# Changing an antibody Fv against tRNA 2-thiouridine synthesizing protein A

The target is tRNA 2-thiouridine synthesizing protein A from Anaerospora, possibly a single domain of it. The site spans strands, adjoining loops and one side of a helix.

Target sequence: MEKKLDLRGLSCPIPLQEAKKALEQAATVLLAVDDQAARESIIRFANSQKYQVECITNNGSDFSLVIRK

Starting Fv: VH: EVQLVESGGGLVQPGGSLRLSCVASGLKYPGGAMSWVRQAPGKGLEWVSAIRGRRDNTYYSDSVKGRFTISRDSSMNTLYLQMDSLRVEDTAVYFCARPNRELFSPRNINSAPFAYWGQGTLVTVSS VL: QSVVTQPPSVSAAPGQKVTISCSGGSFSSGGYVVSWYQQLPGTAPKLLIYDNNERPSGIPDRFSGSKSGTSATLDITGLQTGDEADYYCGTWDPSKNARVFGGGTKLTVL

Modelled complex:
Amino acid sequence: MEKKLDLRGLSCPIPLQEAKKALEQAATVLLAVDDQAARESIIRFANSQKYQVECITNNGSDFSLVIRK
Amino acid sequence: EVQLVESGGGLVQPGGSLRLSCVASGLKYPGGAMSWVRQAPGKGLEWVSAIRGRRDNTYYSDSVKGRFTISRDSSMNTLYLQMDSLRVEDTAVYFCARPNRELFSPRNINSAPFAYWGQGTLVTVSS
Amino acid sequence: QSVVTQPPSVSAAPGQKVTISCSGGSFSSGGYVVSWYQQLPGTAPKLLIYDNNERPSGIPDRFSGSKSGTSATLDITGLQTGDEADYYCGTWDPSKNARVFGGGTKLTVL
């Protein structure tokens, strides 16, 4: 199953916490972020779990992340 | 449950000013994108303005640039629209609208749909 | 500026199907996605379709959307009298940093 979550406008630690919750519920998670620290922490978490991660930049400051278990 | 409630509409003369408010409740987290959308009597929907992002970036339709100012309070739960230099063609019901954080388009995250709408507040600009 | 075109009206009998079109020159770009809204008389709009063809929870599958080329469509099957409403498509236009709605389509169920 796939879960989508727009995490823009939120500051650490909320984006990472919500990303972890979503990954407990779904095999594929799509996230929008607008905080570089949040993006980096989510990517580090996904890599530590051996999840596949793809980062798509929409307009320079906003990013979409696709994470697959 | 998410609710959006607009207020501040009324009758005003051309050249006058009004300030609209939209109070959001039921949100899990504060902030997120919010927009004003208006509908003139018997007409279609017209997007007016948006505020989004960590830095509260603002966007305006060409029809209101320089006259309207969107903002929100420090709690991020109340959205404002300051309307100056009002014209007869600004007469409309003004809706507050926002996306659901779970309903966005990964291919264009700025096109996230308006999942929540208030019931609107009427602004009438007439002499 | 950006123009998004809808037919002003459509009609069909109860139980039938209608298709409402939404056309924009920039819709052929892969970056443009379309949402659809229903507005019942005297009420605020309600989201029906997002991301071209996705239904939010609570929207029955007799509402469906698609996008191809310069056009998007909303299909409504099994028409009911309660479906009489105005229908709007919408998209974000990145060239204008603006959201654009179509002019709206009035659906009459005869």

Nothing here has been made or tested; structures and outcomes alike are computed. H: and L: mark the binder's heavy and light chains, each numbered sequentially, and unprefixed residues belong to the target. Each trial is compared with the parent sequence, the best design so far, which stays unchanged unless stated.

## Trial 1

H:F104, in CDR-H3, lies against K4, L5, D6, L30, L31 and A32. What does H:F104M do?

Prediction: The effect is negative. Methionine reaches the same residues, so the contacts do not explain the loss. A flexible chain may cover these strands less snugly than a ring.

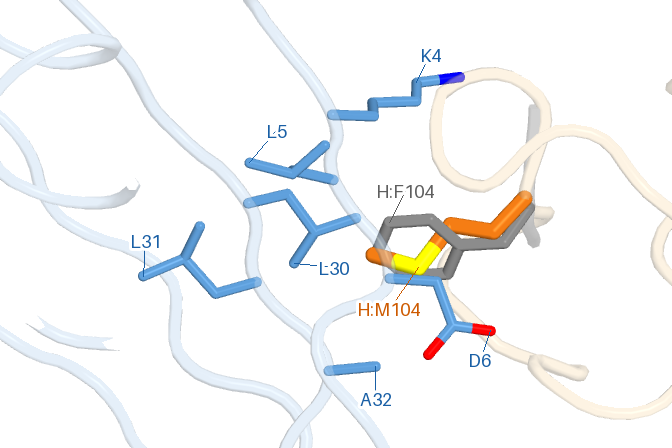
H:F104M beside K4, D6 and L30, with the old side chain gray, the new one orange and target residues blue. In every panel, a dashed line is a polar contact in that particular model; the text counts only contacts that most of the models share.

## Trial 2

H:K28, in CDR-H1, forms a salt bridge with E18 but sits near the like-charged K21. How does H:K28R fare?

Prediction: The effect is neutral. Arginine keeps the bridge and avoids K21, suggesting that either positive side chain serves.

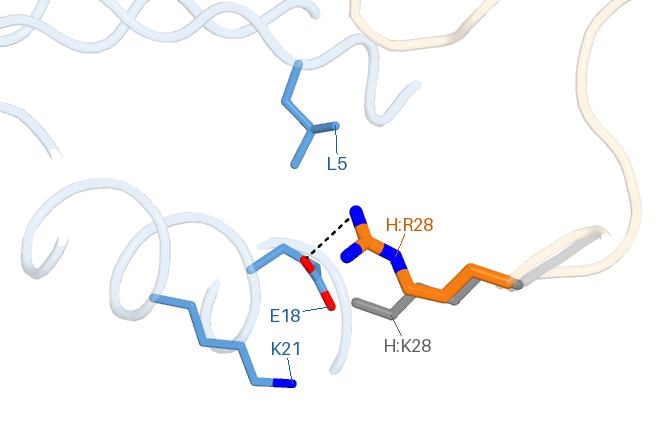
H:K28R near E18 and K21.

## Trial 3

In CDR-H3, H:R101 hydrogen-bonds to the D6 and R8 backbone and touches L10, while H:N108 grazes N58. H:I109 rests against R8, A32, N58 and D62, with a backbone hydrogen bond to R8. What follows from H:R101F, H:N108T and H:I109L together?

Prediction: The effect is strongly negative, and the binder cannot be placed reliably. Phenylalanine lacks arginine's side-chain hydrogen bond donors, a plausible cause, though no change is isolated.

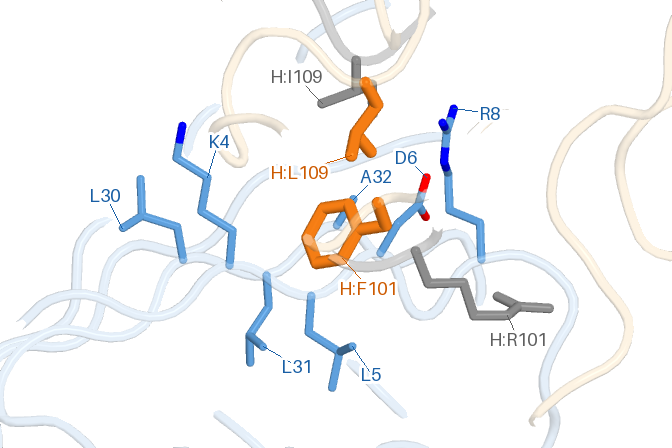
H:R101F and H:I109L near D6, R8 and A32, overlaid on the parent's pose.

## Trial 4

H:I109 sits between R8, A32, N58 and D62. What happens with H:I109R?

Prediction: A negative effect results. Arginine only brushes N58, the bond to R8 disappears, and H:F104 leaves L30. A long cation probably fits poorly beside the positive R8.

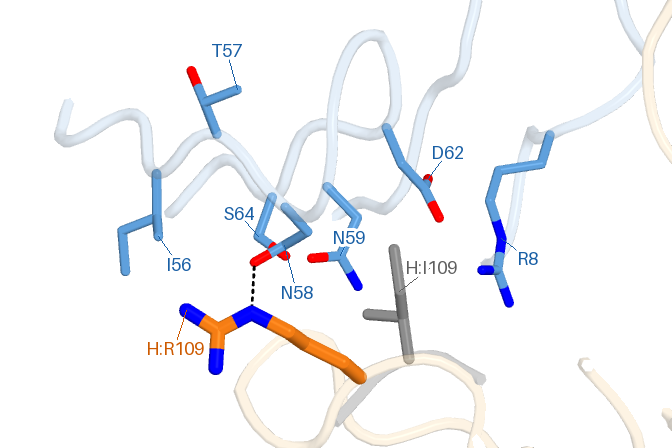
H:I109R near R8, N58 and D62.

## Trial 5

What if H:I109G removes the side chain that lies against R8 and A32?

Prediction: The effect is negative. Glycine scarcely reaches R8, the backbone bond goes, and H:F104 loses L30. Isoleucine's branched shape may both fill this spot and steady the loop.

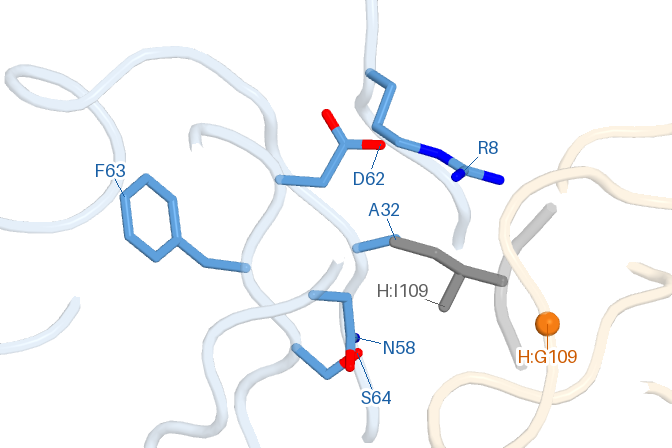
H:I109G near R8, A32 and N58.

## Trial 6

H:K28 pairs with E18, H:G53 in CDR-H2 skims G9 and D34, and H:I109 leans on R8. How do H:K28G, H:G53D and H:I109W fare together?

Prediction: The effect is large and negative, with no dependable pose. Losing the salt bridge, placing an acid near D34 and adding a bulky ring could each contribute.

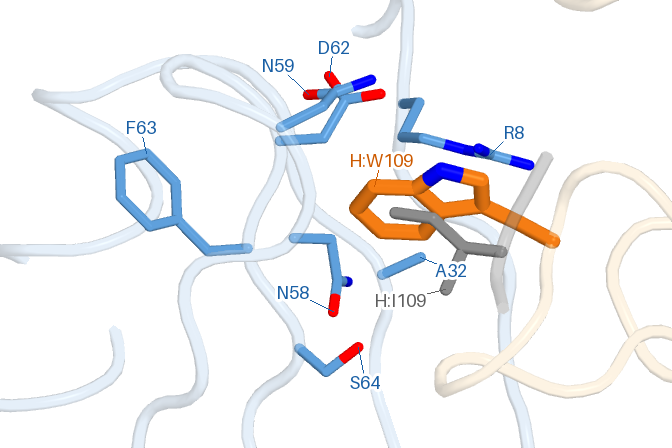
H:I109W near R8, A32 and N58.

## Trial 7

H:N110, in CDR-H3, hydrogen-bonds to R8. What does H:N110Y bring?

Prediction: The effect is negligible. Tyrosine bonds to N59 and D62 instead, lying against the latter. Meanwhile H:R54 loses its salt bridge with D35, H:F104 loses L30 and H:I109 loses A32, so gains and losses may cancel.

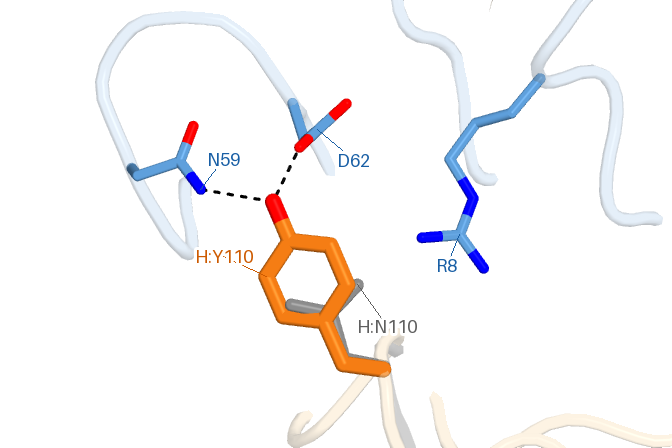
H:N110Y near R8, N59 and D62.

## Trial 8

H:R101 bonds to the backbone of D6 and R8 and lies against D6 and L10. What is the effect of H:R101K?

Prediction: It is strongly negative, leaving the binder's position uncertain. Charge alone seems insufficient: arginine's flat guanidinium group can probably span backbone carbonyls in a way that lysine's amine cannot.

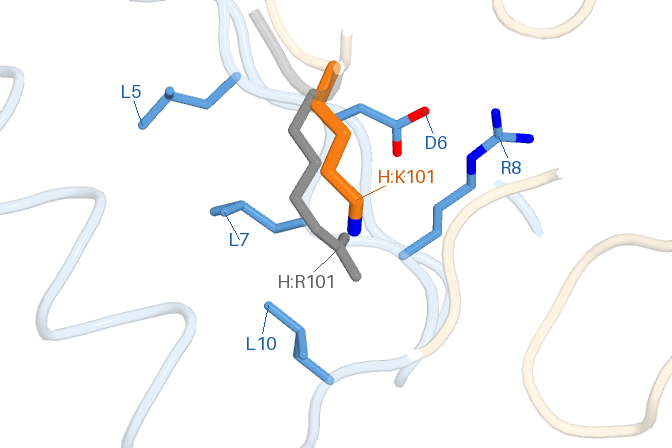
H:R101K near D6, R8 and L10.

## Trial 9

H:Y29, in CDR-H1, covers L10, I14 and E18 and hydrogen-bonds to E18. H:R52, in CDR-H2, lies near the like-charged R8, to which H:N110 bonds. What comes of H:Y29D, H:R52G and H:N110S?

Prediction: The combination has a large negative effect and no trustworthy pose. An acid replacing the ring beside nonpolar residues and E18 is a likely, but unproven, cause.

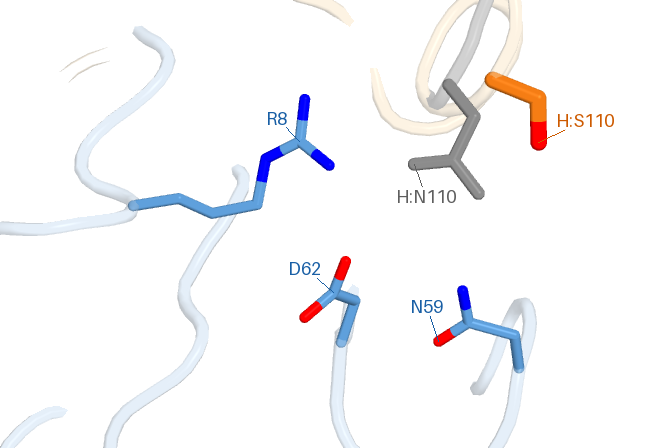
H:N110S near R8, N59 and D62, overlaid on the parent's pose.

## Trial 10

H:G53 makes only glancing contact with G9 and D34. How does H:G53P compare?

Prediction: The effect is positive, and this variant becomes the parent sequence. Proline settles against R8 and H:I109 gains a backbone hydrogen bond to N58, although H:R54 loses its packing against G9 and D35 and its backbone bond to D34. The ring probably adds contact surface while stiffening CDR-H2.

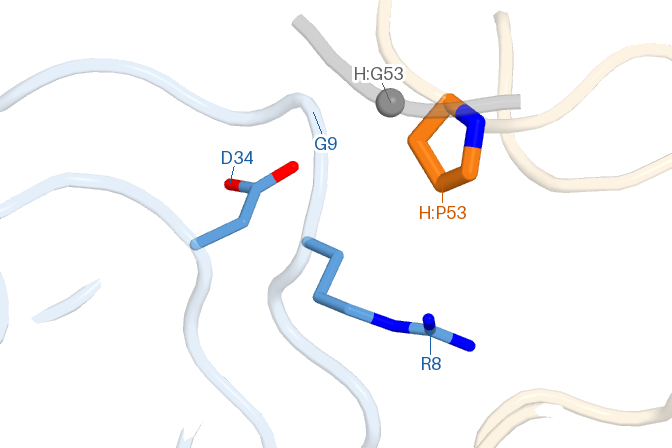
H:G53P near R8, G9 and D34.

## Trial 11

H:N110 still hydrogen-bonds to R8. What does H:N110S do alone?

Prediction: The effect is essentially nil. Serine just grazes N59, and H:R54 loses a bond to the backbone of D34. As with tyrosine, the asparagine's bond to R8 appears dispensable.

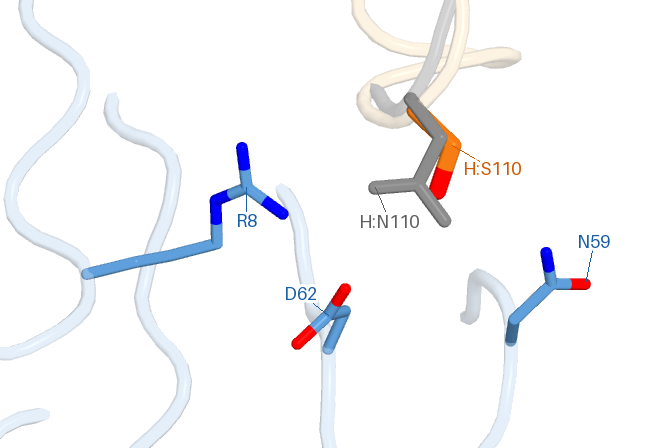
H:N110S near R8, N59 and D62.

## Trial 12

H:F104 covers K4 to D6 and L30 to A32, its backbone bonding to K4. H:P106 touches L30, with backbone bonds to N58 and S64. L:G30, in CDR-L1, has no lasting contact. What do H:F104M, H:P106E and L:G30D do together?

Prediction: Their effect is positive, and all three enter the parent sequence. Methionine keeps its neighbors except L31, glutamate lies against M1 and L30, and aspartate makes no lasting contact. Several hydrogen bonds vanish and H:I109 leaves A32, so the contacts do not explain the gain. Added negative charge may suit the lysine-rich first strand. H:F104M alone was unfavorable in the starting design, and no change can be credited separately.

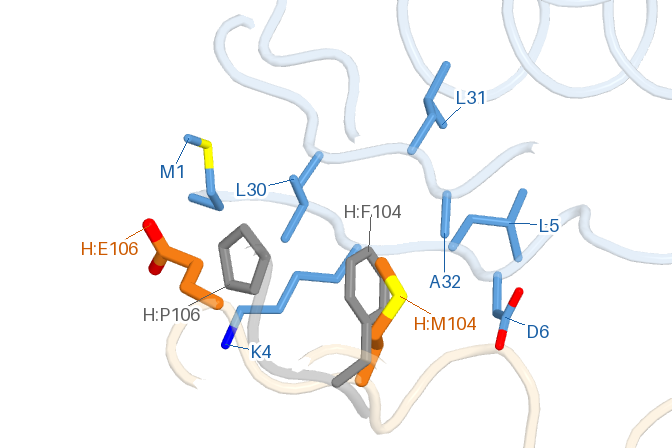
H:F104M and H:P106E near M1, K4 and L30.

## Trial 13

H:K28 bridges to E18, while H:A33 and L:S28 have no persistent target contact. How do H:K28R, H:A33S and L:S28D fare?

Prediction: The net effect is neutral. Arginine retains the bridge, the other two stay out of steady contact, and H:E102 gains a salt bridge with K3. An extra ion pair may add little if exposed to water.

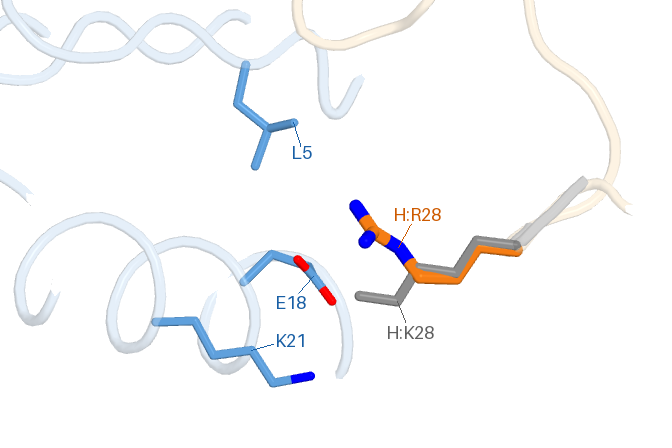
H:K28R near E18 and K21.

## Trial 14

H:Y29 covers L10 and I14 and bonds to E18, H:P30 brushes L10, and H:P53 rests on R8 and G9. What follows from H:Y29F, H:P30K and H:P53G?

Prediction: A strongly negative effect follows, without a reliable pose. Removing the tyrosine hydroxyl and both prolines may cost the E18 bond and loosen both loops, but their shares cannot be separated.

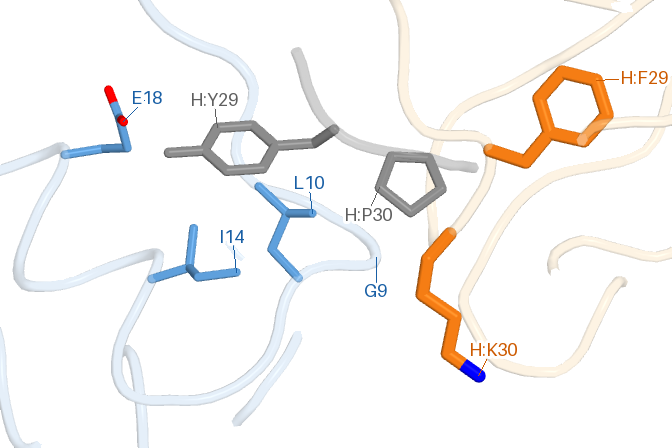
H:Y29F and H:P30K near L10, I14 and E18, overlaid on the parent's pose.

## Trial 15

H:R101 bonds to D6 and R8, H:I109 touches R8 and N58, and L:D51, in CDR-L2, forms a salt bridge with K4. What about H:R101M, H:I109L and L:D51Y?

Prediction: The effect is sharply negative, and the binder's placement is uncertain. Every variant lacking H:R101 has fared this way, making its loss the likeliest cause, though the other changes may contribute.

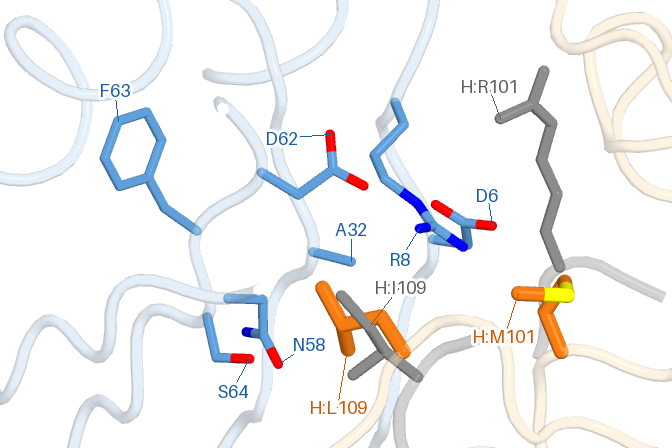
H:R101M and H:I109L near D6, R8 and N58.

## Trial 16

H:I109 lies against R8 and N58, its backbone bonded to R8. What does H:I109F do?

Prediction: The effect is strongly negative. Phenylalanine keeps these contacts and adds A32 and S64, while H:P53 loses G9. The contacts alone do not explain so large a drop; the ring may be too bulky to sit without strain.

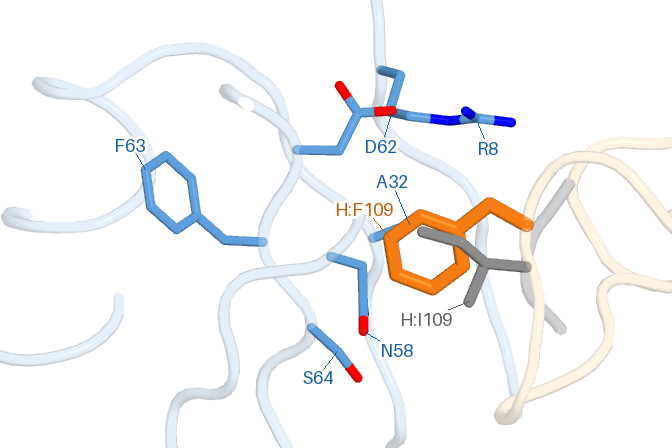
H:I109F near R8, A32, N58 and S64.

## The final design

The best design comes from trial 12 and carries H:G53P, H:F104M, H:P106E and L:G30D. Its predicted improvement over the start is large, and its interface is modelled with confidence.

Final Fv: VH: EVQLVESGGGLVQPGGSLRLSCVASGLKYPGGAMSWVRQAPGKGLEWVSAIRPRRDNTYYSDSVKGRFTISRDSSMNTLYLQMDSLRVEDTAVYFCARPNRELMSERNINSAPFAYWGQGTLVTVSS VL: QSVVTQPPSVSAAPGQKVTISCSGGSFSSDGYVVSWYQQLPGTAPKLLIYDNNERPSGIPDRFSGSKSGTSATLDITGLQTGDEADYYCGTWDPSKNARVFGGGTKLTVL

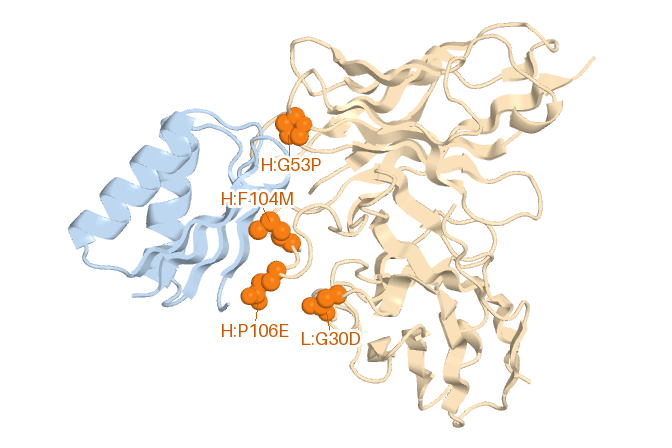
The final complex, with the target pale blue, the binder pale orange and side chains that differ from the start as orange spheres.

## What this target wants

The predictions favor a binder centered on the target's first strand and the loop through L10. They call for arginine at H:101 to bond with the D6 and R8 backbone, isoleucine at H:109 against R8, and proline at H:53 against R8 and G9. A nonpolar side chain at H:104 covers the strands, with methionine favored only in a design also carrying H:E106 and L:D30.

At the helix, lysine or arginine at H:28 pairs with E18. H:Y29 and the L:D51 bridge to K4 look worth keeping, although neither is changed alone. H:110 tolerates asparagine, serine or tyrosine.

The predictions argue against replacing H:R101, even with lysine, and against glycine, arginine or an aromatic ring at H:109. Additional contacts alone do not ensure better predicted binding.